Side-chain swaps in an antibody Fv modelled against a bacterial PDZ domain-containing protein

The target was a PDZ domain-containing protein from an Acidobacteriota bacterium, possibly a single domain of it. The site lay mainly on strands and a connecting loop, with aromatic and aliphatic side chains beside several arginines.

Target sequence: MFHNLSRTIVVAALLAGAAAVHADDPKCSASARECEQRIRQMLSGRRFLGVTIEEQRPGGLVVKAITAKSPAERYGLKEGDRLIALNGRSLTQASAKEFKQILAGARADGKLWLIIWRRGAYRRVDAQLEPYTKEQIDKIIAAHLAESHTTTAGAQ

Starting Fv: VH: EVQLVQSGAEVKKPGESLKISCQAFGYTFTDYFIEWIRQMPGQGLEWIGLIDPKTSFTNYNENFKGQATLSADKSSSTAYLQWSSLKASDTAMYFCARTDDDDEYGGPLIYWGQGTMVTVSS VL: DVVMTQTPLSLPVTPGEPASISCTSGQSSLDSDEDTSLHWYLQKPGQSPKLLIYKVSNRASGVPDRFSGSGSGTDFTLKISRVEAEDVGVYFCSQPRPNLSTFGQGTKLEIK

In silico complex, binder last:
Amino acid sequence: MFHNLSRTIVVAALLAGAAAVHADDPKCSASARECEQRIRQMLSGRRFLGVTIEEQRPGGLVVKAITAKSPAERYGLKEGDRLIALNGRSLTQASAKEFKQILAGARADGKLWLIIWRRGAYRRVDAQLEPYTKEQIDKIIAAHLAESHTTTAGAQ
Amino acid sequence: EVQLVQSGAEVKKPGESLKISCQAFGYTFTDYFIEWIRQMPGQGLEWIGLIDPKTSFTNYNENFKGQATLSADKSSSTAYLQWSSLKASDTAMYFCARTDDDDEYGGPLIYWGQGTMVTVSS
Amino acid sequence: DVVMTQTPLSLPVTPGEPASISCTSGQSSLDSDEDTSLHWYLQKPGQSPKLLIYKVSNRASGVPDRFSGSGSGTDFTLKISRVEAEDVGVYFCSQPRPNLSTFGQGTKLEIK
Repeated sequence: MFHNLSRTIVVAALLAGAAAVHADDPKCSASARECEQRIRQMLSGRRFLGVTIEEQRPGGLVVKAITAKSPAERYGLKEGDRLIALNGRSLTQASAKEFKQILAGARADGKLWLIIWRRGAYRRVDAQLEPYTKEQIDKIIAAHLAESHTTTAGAQ
Repeated sequence: EVQLVQSGAEVKKPGESLKISCQAFGYTFTDYFIEWIRQMPGQGLEWIGLIDPKTSFTNYNENFKGQATLSADKSSSTAYLQWSSLKASDTAMYFCARTDDDDEYGGPLIYWGQGTMVTVSS
Repeated sequence: DVVMTQTPLSLPVTPGEPASISCTSGQSSLDSDEDTSLHWYLQKPGQSPKLLIYKVSNRASGVPDRFSGSGSGTDFTLKISRVEAEDVGVYFCSQPRPNLSTFGQGTKLEIK
């Protein structure tokens, strides 16, 4: 008997030594201002790709969504793309965690050679990790505060 | 003109290894995958696998994992198929091939090498 | 687990008559029928295979318009409106997949 279990995980490409705030963290006890400052500091100068990926059963990673104005959008990734390889490393059996680790260990110049499966063929997507814009950071902070800081959300 | 030129026919004994080449001309070698297909005498086509010369990504037919090894040499624009411990049942014509679209790999195979006949007999 | 089944396996044809070859996939190729990646190849005697039809219905460069392809889902057809002597050979359908490309068994077209 087979179980199809899909997990949706937002993947932001972070360079070495950086950790994103996880959506499944316990409710944050810090003030909204403190969390905003921490998130802004963590994301400052970091680079990302801008995909939401979903794990497929019996295996594989599929692009569920593309972040607007992100490197993923600009370099031609699309919803429904199956991720096959990144910089020569196979993703066909990879978890979303492994994908994030491979992405975080990407070349120092931020270049990515991604191979995807789309409409019956492999396609190469040559992409560049890019810094977050202020607008993107603001959206991430707003989403975190709305989800994790209910006492501070009452003041808005 | 796009052209794939394969090494010549080989006669082998069981247990020997095989290395055949596919040299690419008329295009940027690292822009396209190379796929390998074999055809046993009087039979149909059987996909072996593919290689991306740019990244060395490979993908194999499960039936040939552990036997077939694909590689590429960027400096000579040449792809290789290696086969360990040949059996008589590996007697076949071996083809390399590639698509036309540098944005669409693993799709329709437009350019085919001339084939390399490999005969494995005692 | 995908098997491409071609019928017939042997196809003797009188010159000038039409011919039809069927290809059935054991599994639909993609999420969208509009993006079906089924291809047809012709291997003439002593030659490498040549692409004939790609993505169900598109003729490759230099292929005469007497060749046409159609189909959707799991069932596909190659038609030759008037068979000519140079059409002799083995016809293969193919459906690439992320970890395995498969070919049909082949249909040998011969002149009666």

All structures and binding outcomes here were computed, not measured. Binder residues carry the prefix H: (heavy) or L: (light), target residues carry none, and numbering is sequential along each chain.

In the starting model, H:Phe33 lay against Ile115 and Tyr122, H:Phe57 covered Ile84, Ala85 and Ile115, and L:Pro96 and L:Pro98 rested on Trp117. Salt bridges included H:Asp52 with Arg124 and L:Asp35 with Arg119. Each mutant was made from the running best, initially this Fv.

Mutant 1. The H:p.Phe33Gly + H:p.Phe57Met + H:p.Gly107Leu variant was predicted to be a far weaker binder than the starting Fv. It could not be placed reliably, so its contacts were unknown. The swaps removed two aromatic rings from the surface around Ile115 and enlarged a CDR-H3 glycine near Gly120 and Ala121. Lost packing or crowding could have been responsible.

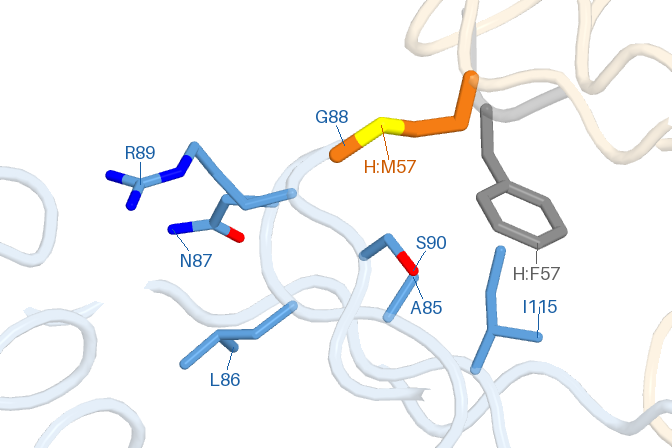
H:p.Phe57Met laid onto the earlier pose near Ala85, Gly88 and Ile115, with the old side chain gray, the new one orange and target residues blue. These views use one predicted model apiece and draw its polar contacts as dashes; a bond that most other predictions lack is treated as absent in the text.

Mutant 2. Taken as a whole, H:p.Lys54Glu + H:p.Phe57Trp + L:p.Arg97Ser was predicted to bind far more tightly, and became the running best. In CDR-H2, H:Glu54 still lay against Arg124, removing a like-charge pairing at the cost of a salt bridge to Asp126. H:Trp57 kept the phenylalanine's partners and added Trp113 and Tyr122, while L:Ser97 remained peripheral. Better charge matching and broader packing were plausible causes, though no swap was isolated.

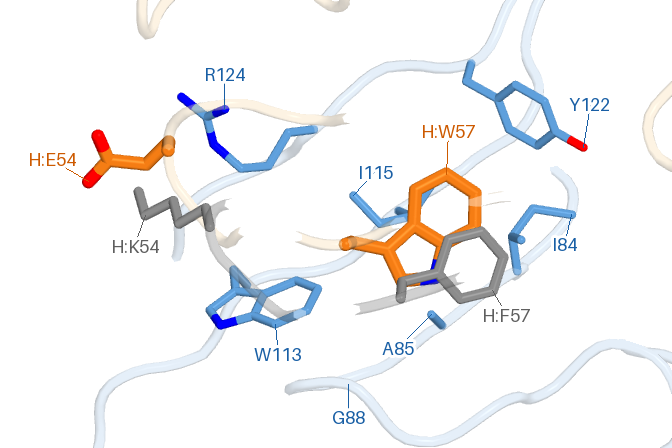
H:p.Phe57Trp + H:p.Lys54Glu with Ile84, Ala85, Trp113, Ile115, Tyr122 and Arg124.

Mutant 3. H:p.Phe33His + H:p.Glu104Lys was expected to show far weaker binding than the running best. No dependable pose emerged. H:Phe33, in CDR-H1, had lain against Tyr122, Arg123 and Arg124, whereas H:Glu104 had no stable partner. The smaller, more polar histidine may have packed poorly, and a new positive charge may have suited this arginine-rich site badly.

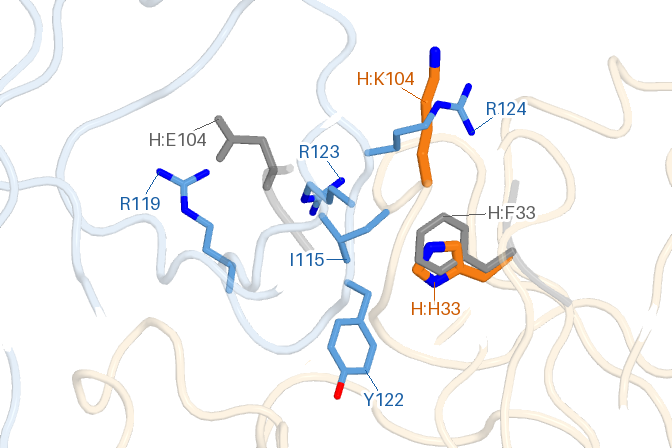
H:p.Phe33His + H:p.Glu104Lys laid onto the earlier pose, with Ile115, Arg119, Tyr122, Arg123 and Arg124.

Mutant 4. When the binder took on H:p.Asp101Gly + L:p.Ser37Tyr, its predicted engagement was enhanced, and both swaps were carried forward. In CDR-L1, L:Tyr37 settled against Arg119 and Gly120, which serine had only grazed. H:Gly101 gave up a salt bridge to Arg123, although nearby H:Asp103 paired with that arginine in the resulting model. The tyrosine's reach or a more flexible CDR-H3 may have outweighed the loss.

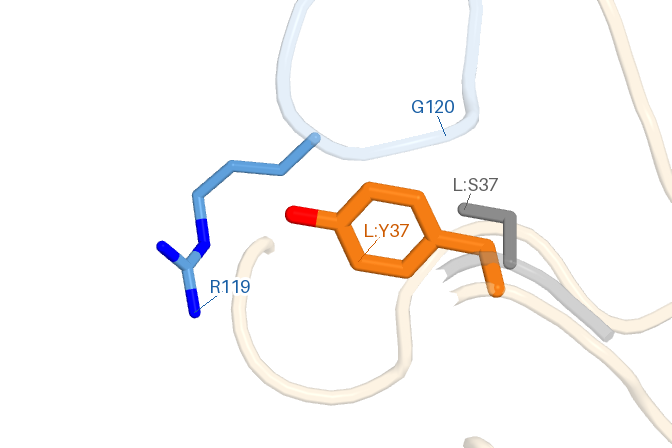
L:p.Ser37Tyr beside Arg119 and Gly120.

Mutant 5. With H:p.Thr55Val + H:p.Trp57Phe + L:p.Glu34Gly included, the binder was predicted to track the running best closely, and the swaps were not kept. H:Phe57 retained the tryptophan's partners, and H:Val55 reached Arg124 as well as Trp113, while H:Phe33 lost Arg124. L:Gly34, like the glutamate, made no lasting contact. Tryptophan thus seemed dispensable, at least in this combination.

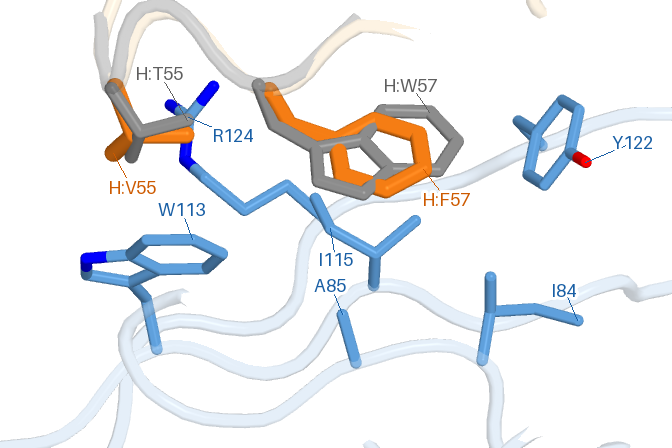
H:p.Trp57Phe + H:p.Thr55Val with Ile84, Trp113, Ile115, Tyr122 and Arg124.

Mutant 6. Built from the running best, H:p.Phe33Trp + H:p.Gly106Leu + L:p.Pro96Val was computed to be much the weaker binder. Its position on the target was uncertain. Previously, H:Phe33 had fitted among Ile115, Tyr122, Arg123 and Arg124, H:Gly106 had skirted Arg119 and Gly120, and L:Pro96 had met Trp117. The larger side chains may have lacked room, or CDR-L3 may have needed its proline.

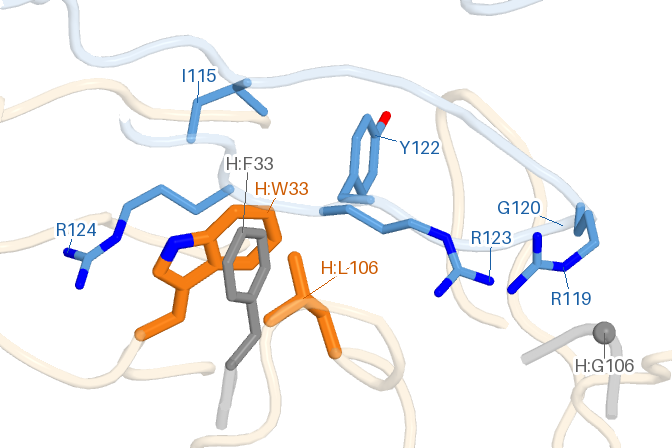
H:p.Phe33Trp + H:p.Gly106Leu with Ile115, Arg119, Gly120, Tyr122, Arg123 and Arg124.

Mutant 7. H:p.Asp100Asn + L:p.Ala60Tyr was modelled as binding about as tightly as the running best, which was retained. Neither position, in CDR-H3 and CDR-L2 respectively, engaged the target consistently before or after, which probably explained the tolerance. H:Phe33 lost its contact with Ile115 at no evident cost.

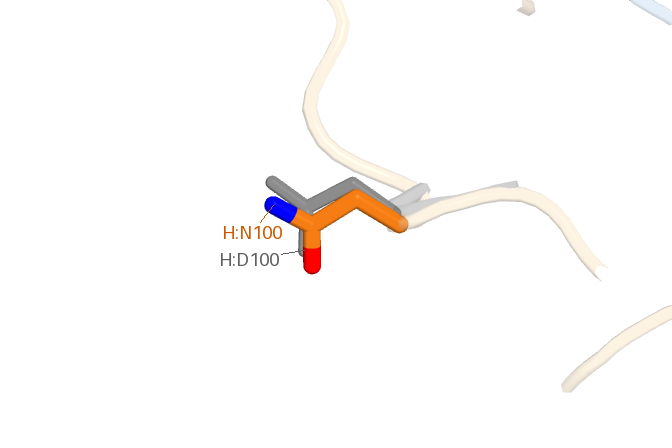
H:p.Asp100Asn, with no target residue close enough to be drawn.

Mutant 8. L:p.Ser97Arg + L:p.Asn99Leu was expected to show binding on par with the running best and was not adopted. L:Arg97 only brushed Trp117, as serine had. L:Leu99 gained packing against Thr92 and a backbone hydrogen bond to Tyr122, which asparagine had scarcely reached. Elsewhere, Arg119 lost both its hydrogen bond with H:Asp103 and its unfavorable proximity to L:Lys55. These gains and losses may have cancelled.

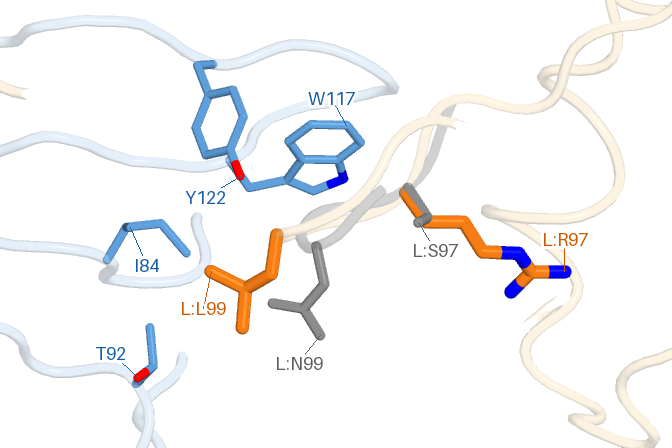
L:p.Asn99Leu + L:p.Ser97Arg with Ile84, Thr92, Trp117 and Tyr122.

Mutant 9. On taking on H:p.Thr55Ser + H:p.Asp103Tyr, the binder had its predicted engagement impaired. H:Asp103 had formed salt bridges with Lys78, Arg118 and Arg123 and a backbone hydrogen bond to Arg119. Tyrosine merely leaned on Arg119 and Arg123, and H:Phe33 lost Arg124. Since H:Ser55 still met Trp113, removing the negative charge from this basic cluster was the likelier cause.

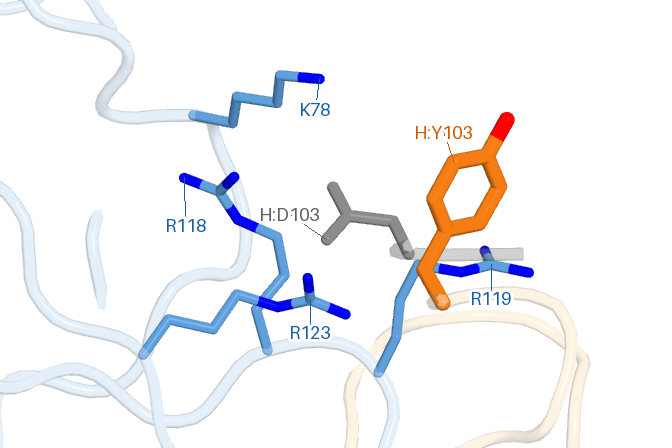
H:p.Asp103Tyr among Lys78, Arg118, Arg119 and Arg123.

Mutant 10. Carrying L:p.Pro96Phe + L:p.Pro98Ile, the binder was predicted to underperform the running best by a wide margin. Both new side chains kept Trp117 and added packing against Tyr122, but the Fv shifted. New contacts appeared, including H:Thr55 with Asn87, while H:Phe33 lost Arg124, H:Trp57 lost Trp113 and H:Asp103 lost its hydrogen bond to Arg119. The rigid prolines may have held CDR-L3 in a shape that seated both chains.

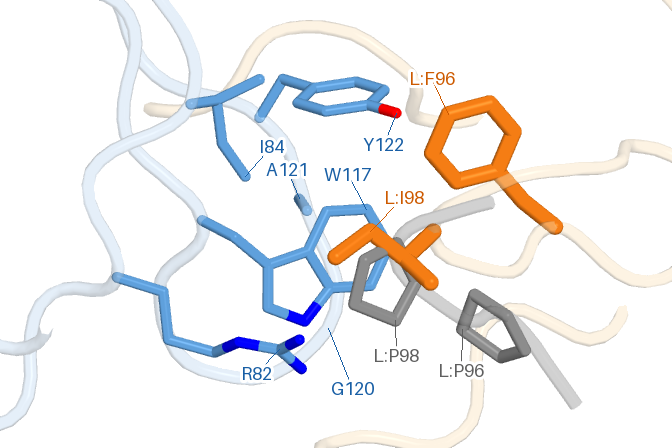
L:p.Pro98Ile + L:p.Pro96Phe with Arg82, Ile84, Trp117 and Tyr122.

Mutant 11. The H:p.Trp57Phe + L:p.Tyr37Ser variant of the running best was the weaker binder by prediction. Both swaps restored starting residues. L:Ser37 hardly reached Arg119 and Gly120, and H:Phe57 no longer met Tyr122. H:Phe33 also lost Arg124, and H:Asp103 its hydrogen bond to Arg119. Because phenylalanine had been tolerated in mutant 5, suspicion fell on the missing tyrosine, although the accompanying swaps differed.

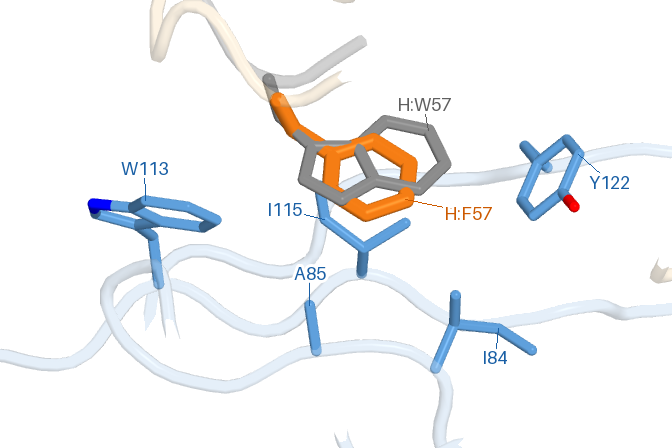
H:p.Trp57Phe with Ile84, Ala85, Trp113, Ile115 and Tyr122.

Mutant 12. Taken together, H:p.Glu104Val + H:p.Gly106Val + L:p.Ser97Phe gave a variant predicted to bind less tightly than the running best. H:Val104, like the glutamate, had no stable partner, and the other two positions made only glancing contacts before and after. The contacts did not explain the decline. A branched residue in place of H:Gly106 might have strained CDR-H3.

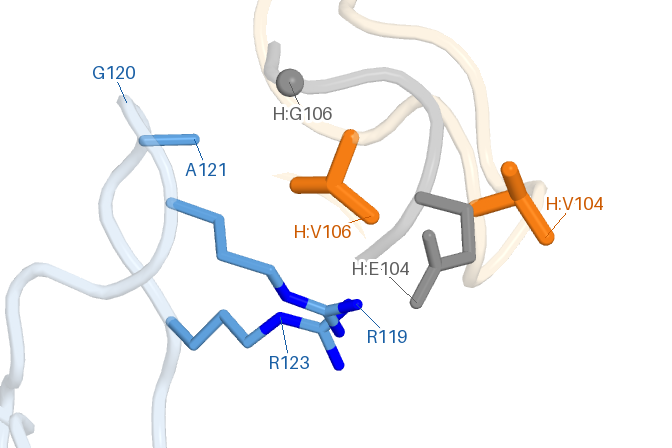
H:p.Gly106Val + H:p.Glu104Val with Arg119, Gly120, Ala121 and Arg123.

Mutant 13. H:p.Trp57Phe + H:p.Gly101Asp + H:p.Asp103Glu was expected to show weaker binding than the running best. H:Glu103 kept the salt bridges to Arg118 and Arg123 but not to Lys78, and H:Asp101 did not recover its former bridge to Arg123. H:Phe57 lost Trp113 and Tyr122, and H:Phe33 lost Arg124. A poorer fit of the longer acid and reduced aromatic coverage may both have contributed.

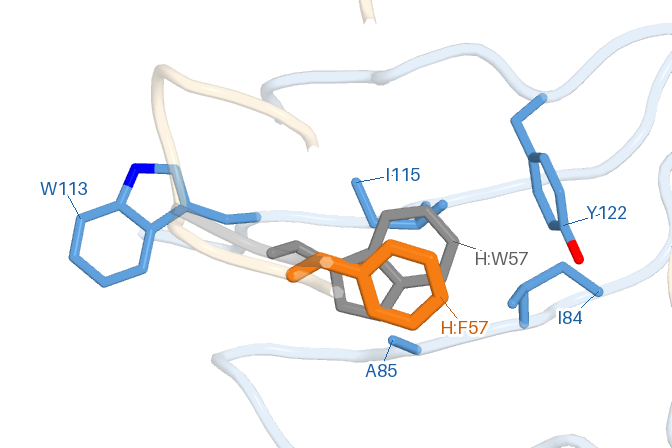
H:p.Trp57Phe near Ile84, Ala85, Trp113, Ile115 and Tyr122.

Mutant 14. When the binder took on L:p.Pro96Leu + L:p.Ser97Asn + L:p.Asn99Asp, its computed engagement was severely impaired. L:Leu96 met Tyr122 as well as Trp117, while the other two positions stayed marginal. The Fv moved, gaining contacts that included a salt bridge from H:Asp31 to Arg124 but losing the same heavy-chain contacts as in mutant 10. Both mutants replaced L:Pro96, suggesting that this proline helped set the binding orientation.

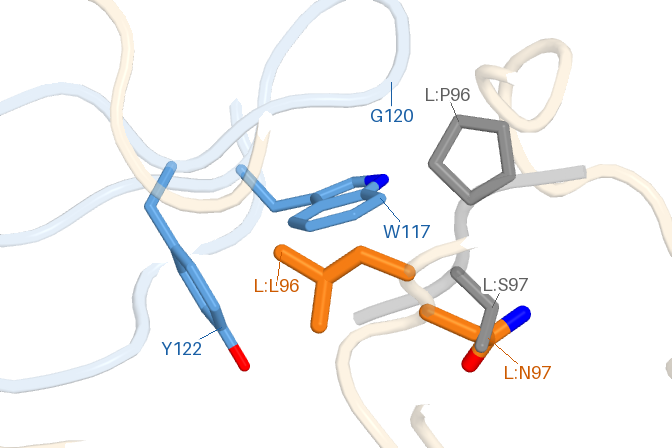
L:p.Pro96Leu + L:p.Ser97Asn with Trp117, Gly120 and Tyr122.

Mutant 15. With H:p.Thr30Ile + H:p.Asn59Arg included, predicted binding stayed close to that of the running best, which was kept. H:Ile30 preserved the hydrogen bond to Arg124, presumably because it came from the backbone. H:Arg59 gave up the asparagine's hydrogen bond to Tyr122 and only skimmed Ile84, Thr92 and Tyr122, so that bond appeared not to be essential.

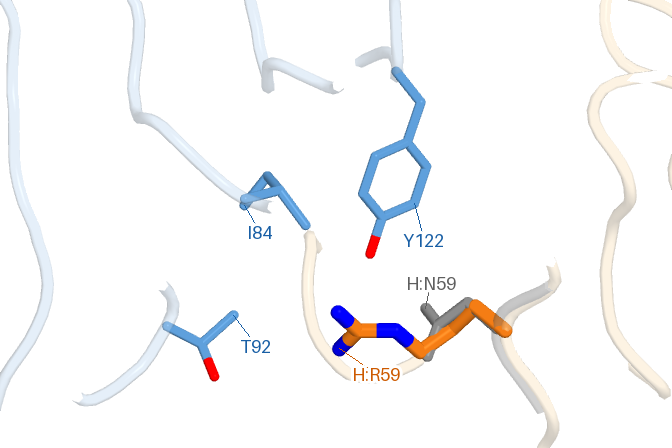
H:p.Asn59Arg with Ile84, Thr92 and Tyr122.

Mutant 16. Derived from the running best, H:p.Asp52Ile + H:p.Gly101Asn + L:p.Ser97Asp was predicted to be by far the weaker binder. No trustworthy complex was obtained. H:Asp52 had formed a salt bridge with Arg124, which isoleucine could not supply, whereas H:Gly101 and L:Ser97 had been at the margins. The missing carboxylate was a plausible cause, though effects on loop shape could not be excluded.

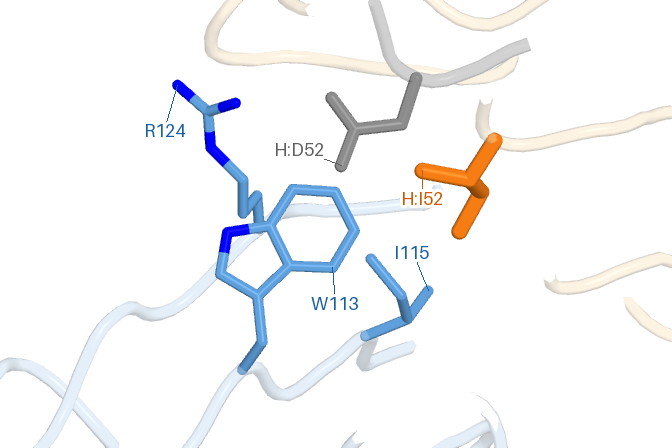
H:p.Asp52Ile with Trp113, Ile115 and Arg124.

Mutant 17. H:p.Asp52Tyr + L:p.Ser97Phe was modelled as binding less tightly than the running best. H:Tyr52 still lay against Arg124 but offered a hydrogen bond in place of the salt bridge, and H:Thr30, H:Phe33 and H:Glu54 all lost their hold on that arginine. L:Phe97 only grazed Trp117. The aspartate may have positioned Arg124 for its neighbors, although L:Phe97, also present in mutant 12, could have shared the blame.

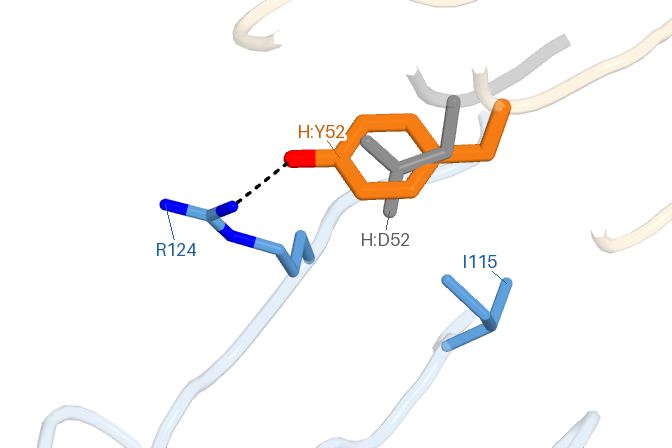
H:p.Asp52Tyr with Ile115 and Arg124.

The overall best was mutant 4, predicted to bind far more strongly than the starting Fv, with a confidently modelled interface. It carried H:p.Lys54Glu + H:p.Phe57Trp + H:p.Asp101Gly + L:p.Ser37Tyr + L:p.Arg97Ser.

Final Fv: VH: EVQLVQSGAEVKKPGESLKISCQAFGYTFTDYFIEWIRQMPGQGLEWIGLIDPETSWTNYNENFKGQATLSADKSSSTAYLQWSSLKASDTAMYFCARTDGDDEYGGPLIYWGQGTMVTVSS VL: DVVMTQTPLSLPVTPGEPASISCTSGQSSLDSDEDTYLHWYLQKPGQSPKLLIYKVSNRASGVPDRFSGSGSGTDFTLKISRVEAEDVGVYFCSQPSPNLSTFGQGTKLEIK

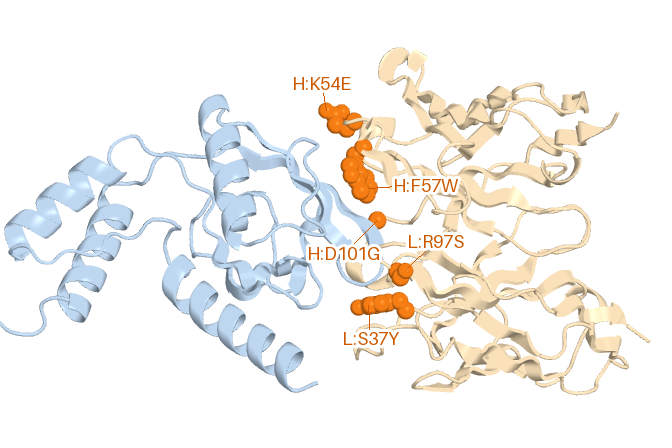
The whole final complex, with the target pale blue, the binder pale orange and side chains that differ from the start as orange spheres.

Because swaps always came in groups, the preferences of single positions remained inferences. The predictions favored acids facing the target's basic residues: H:Asp52 and H:Glu54 at Arg124, and the short H:Asp103 among Lys78, Arg118 and Arg123. They also favored aromatic packing, with H:Phe33 against Ile115 and Tyr122 to Arg124, H:Trp57 across Ile84, Ala85, Trp113, Ile115 and Tyr122, and L:Tyr37 on Arg119 and Gly120. Phenylalanine stood in for H:Trp57 only in the combination where it kept the same partners. At Trp117, the preferred residues were the compact, rigid L:Pro96 and L:Pro98.

H:Thr30, H:Asn59, H:Asp100, L:Glu34 and L:Ala60 tolerated the swaps tried. The predictions disfavored combinations that replaced H:Phe33, altered H:Asp52 or H:Asp103, enlarged H:Gly106 or exchanged the CDR-L3 prolines for other hydrophobic residues, even when the replacements made additional contacts.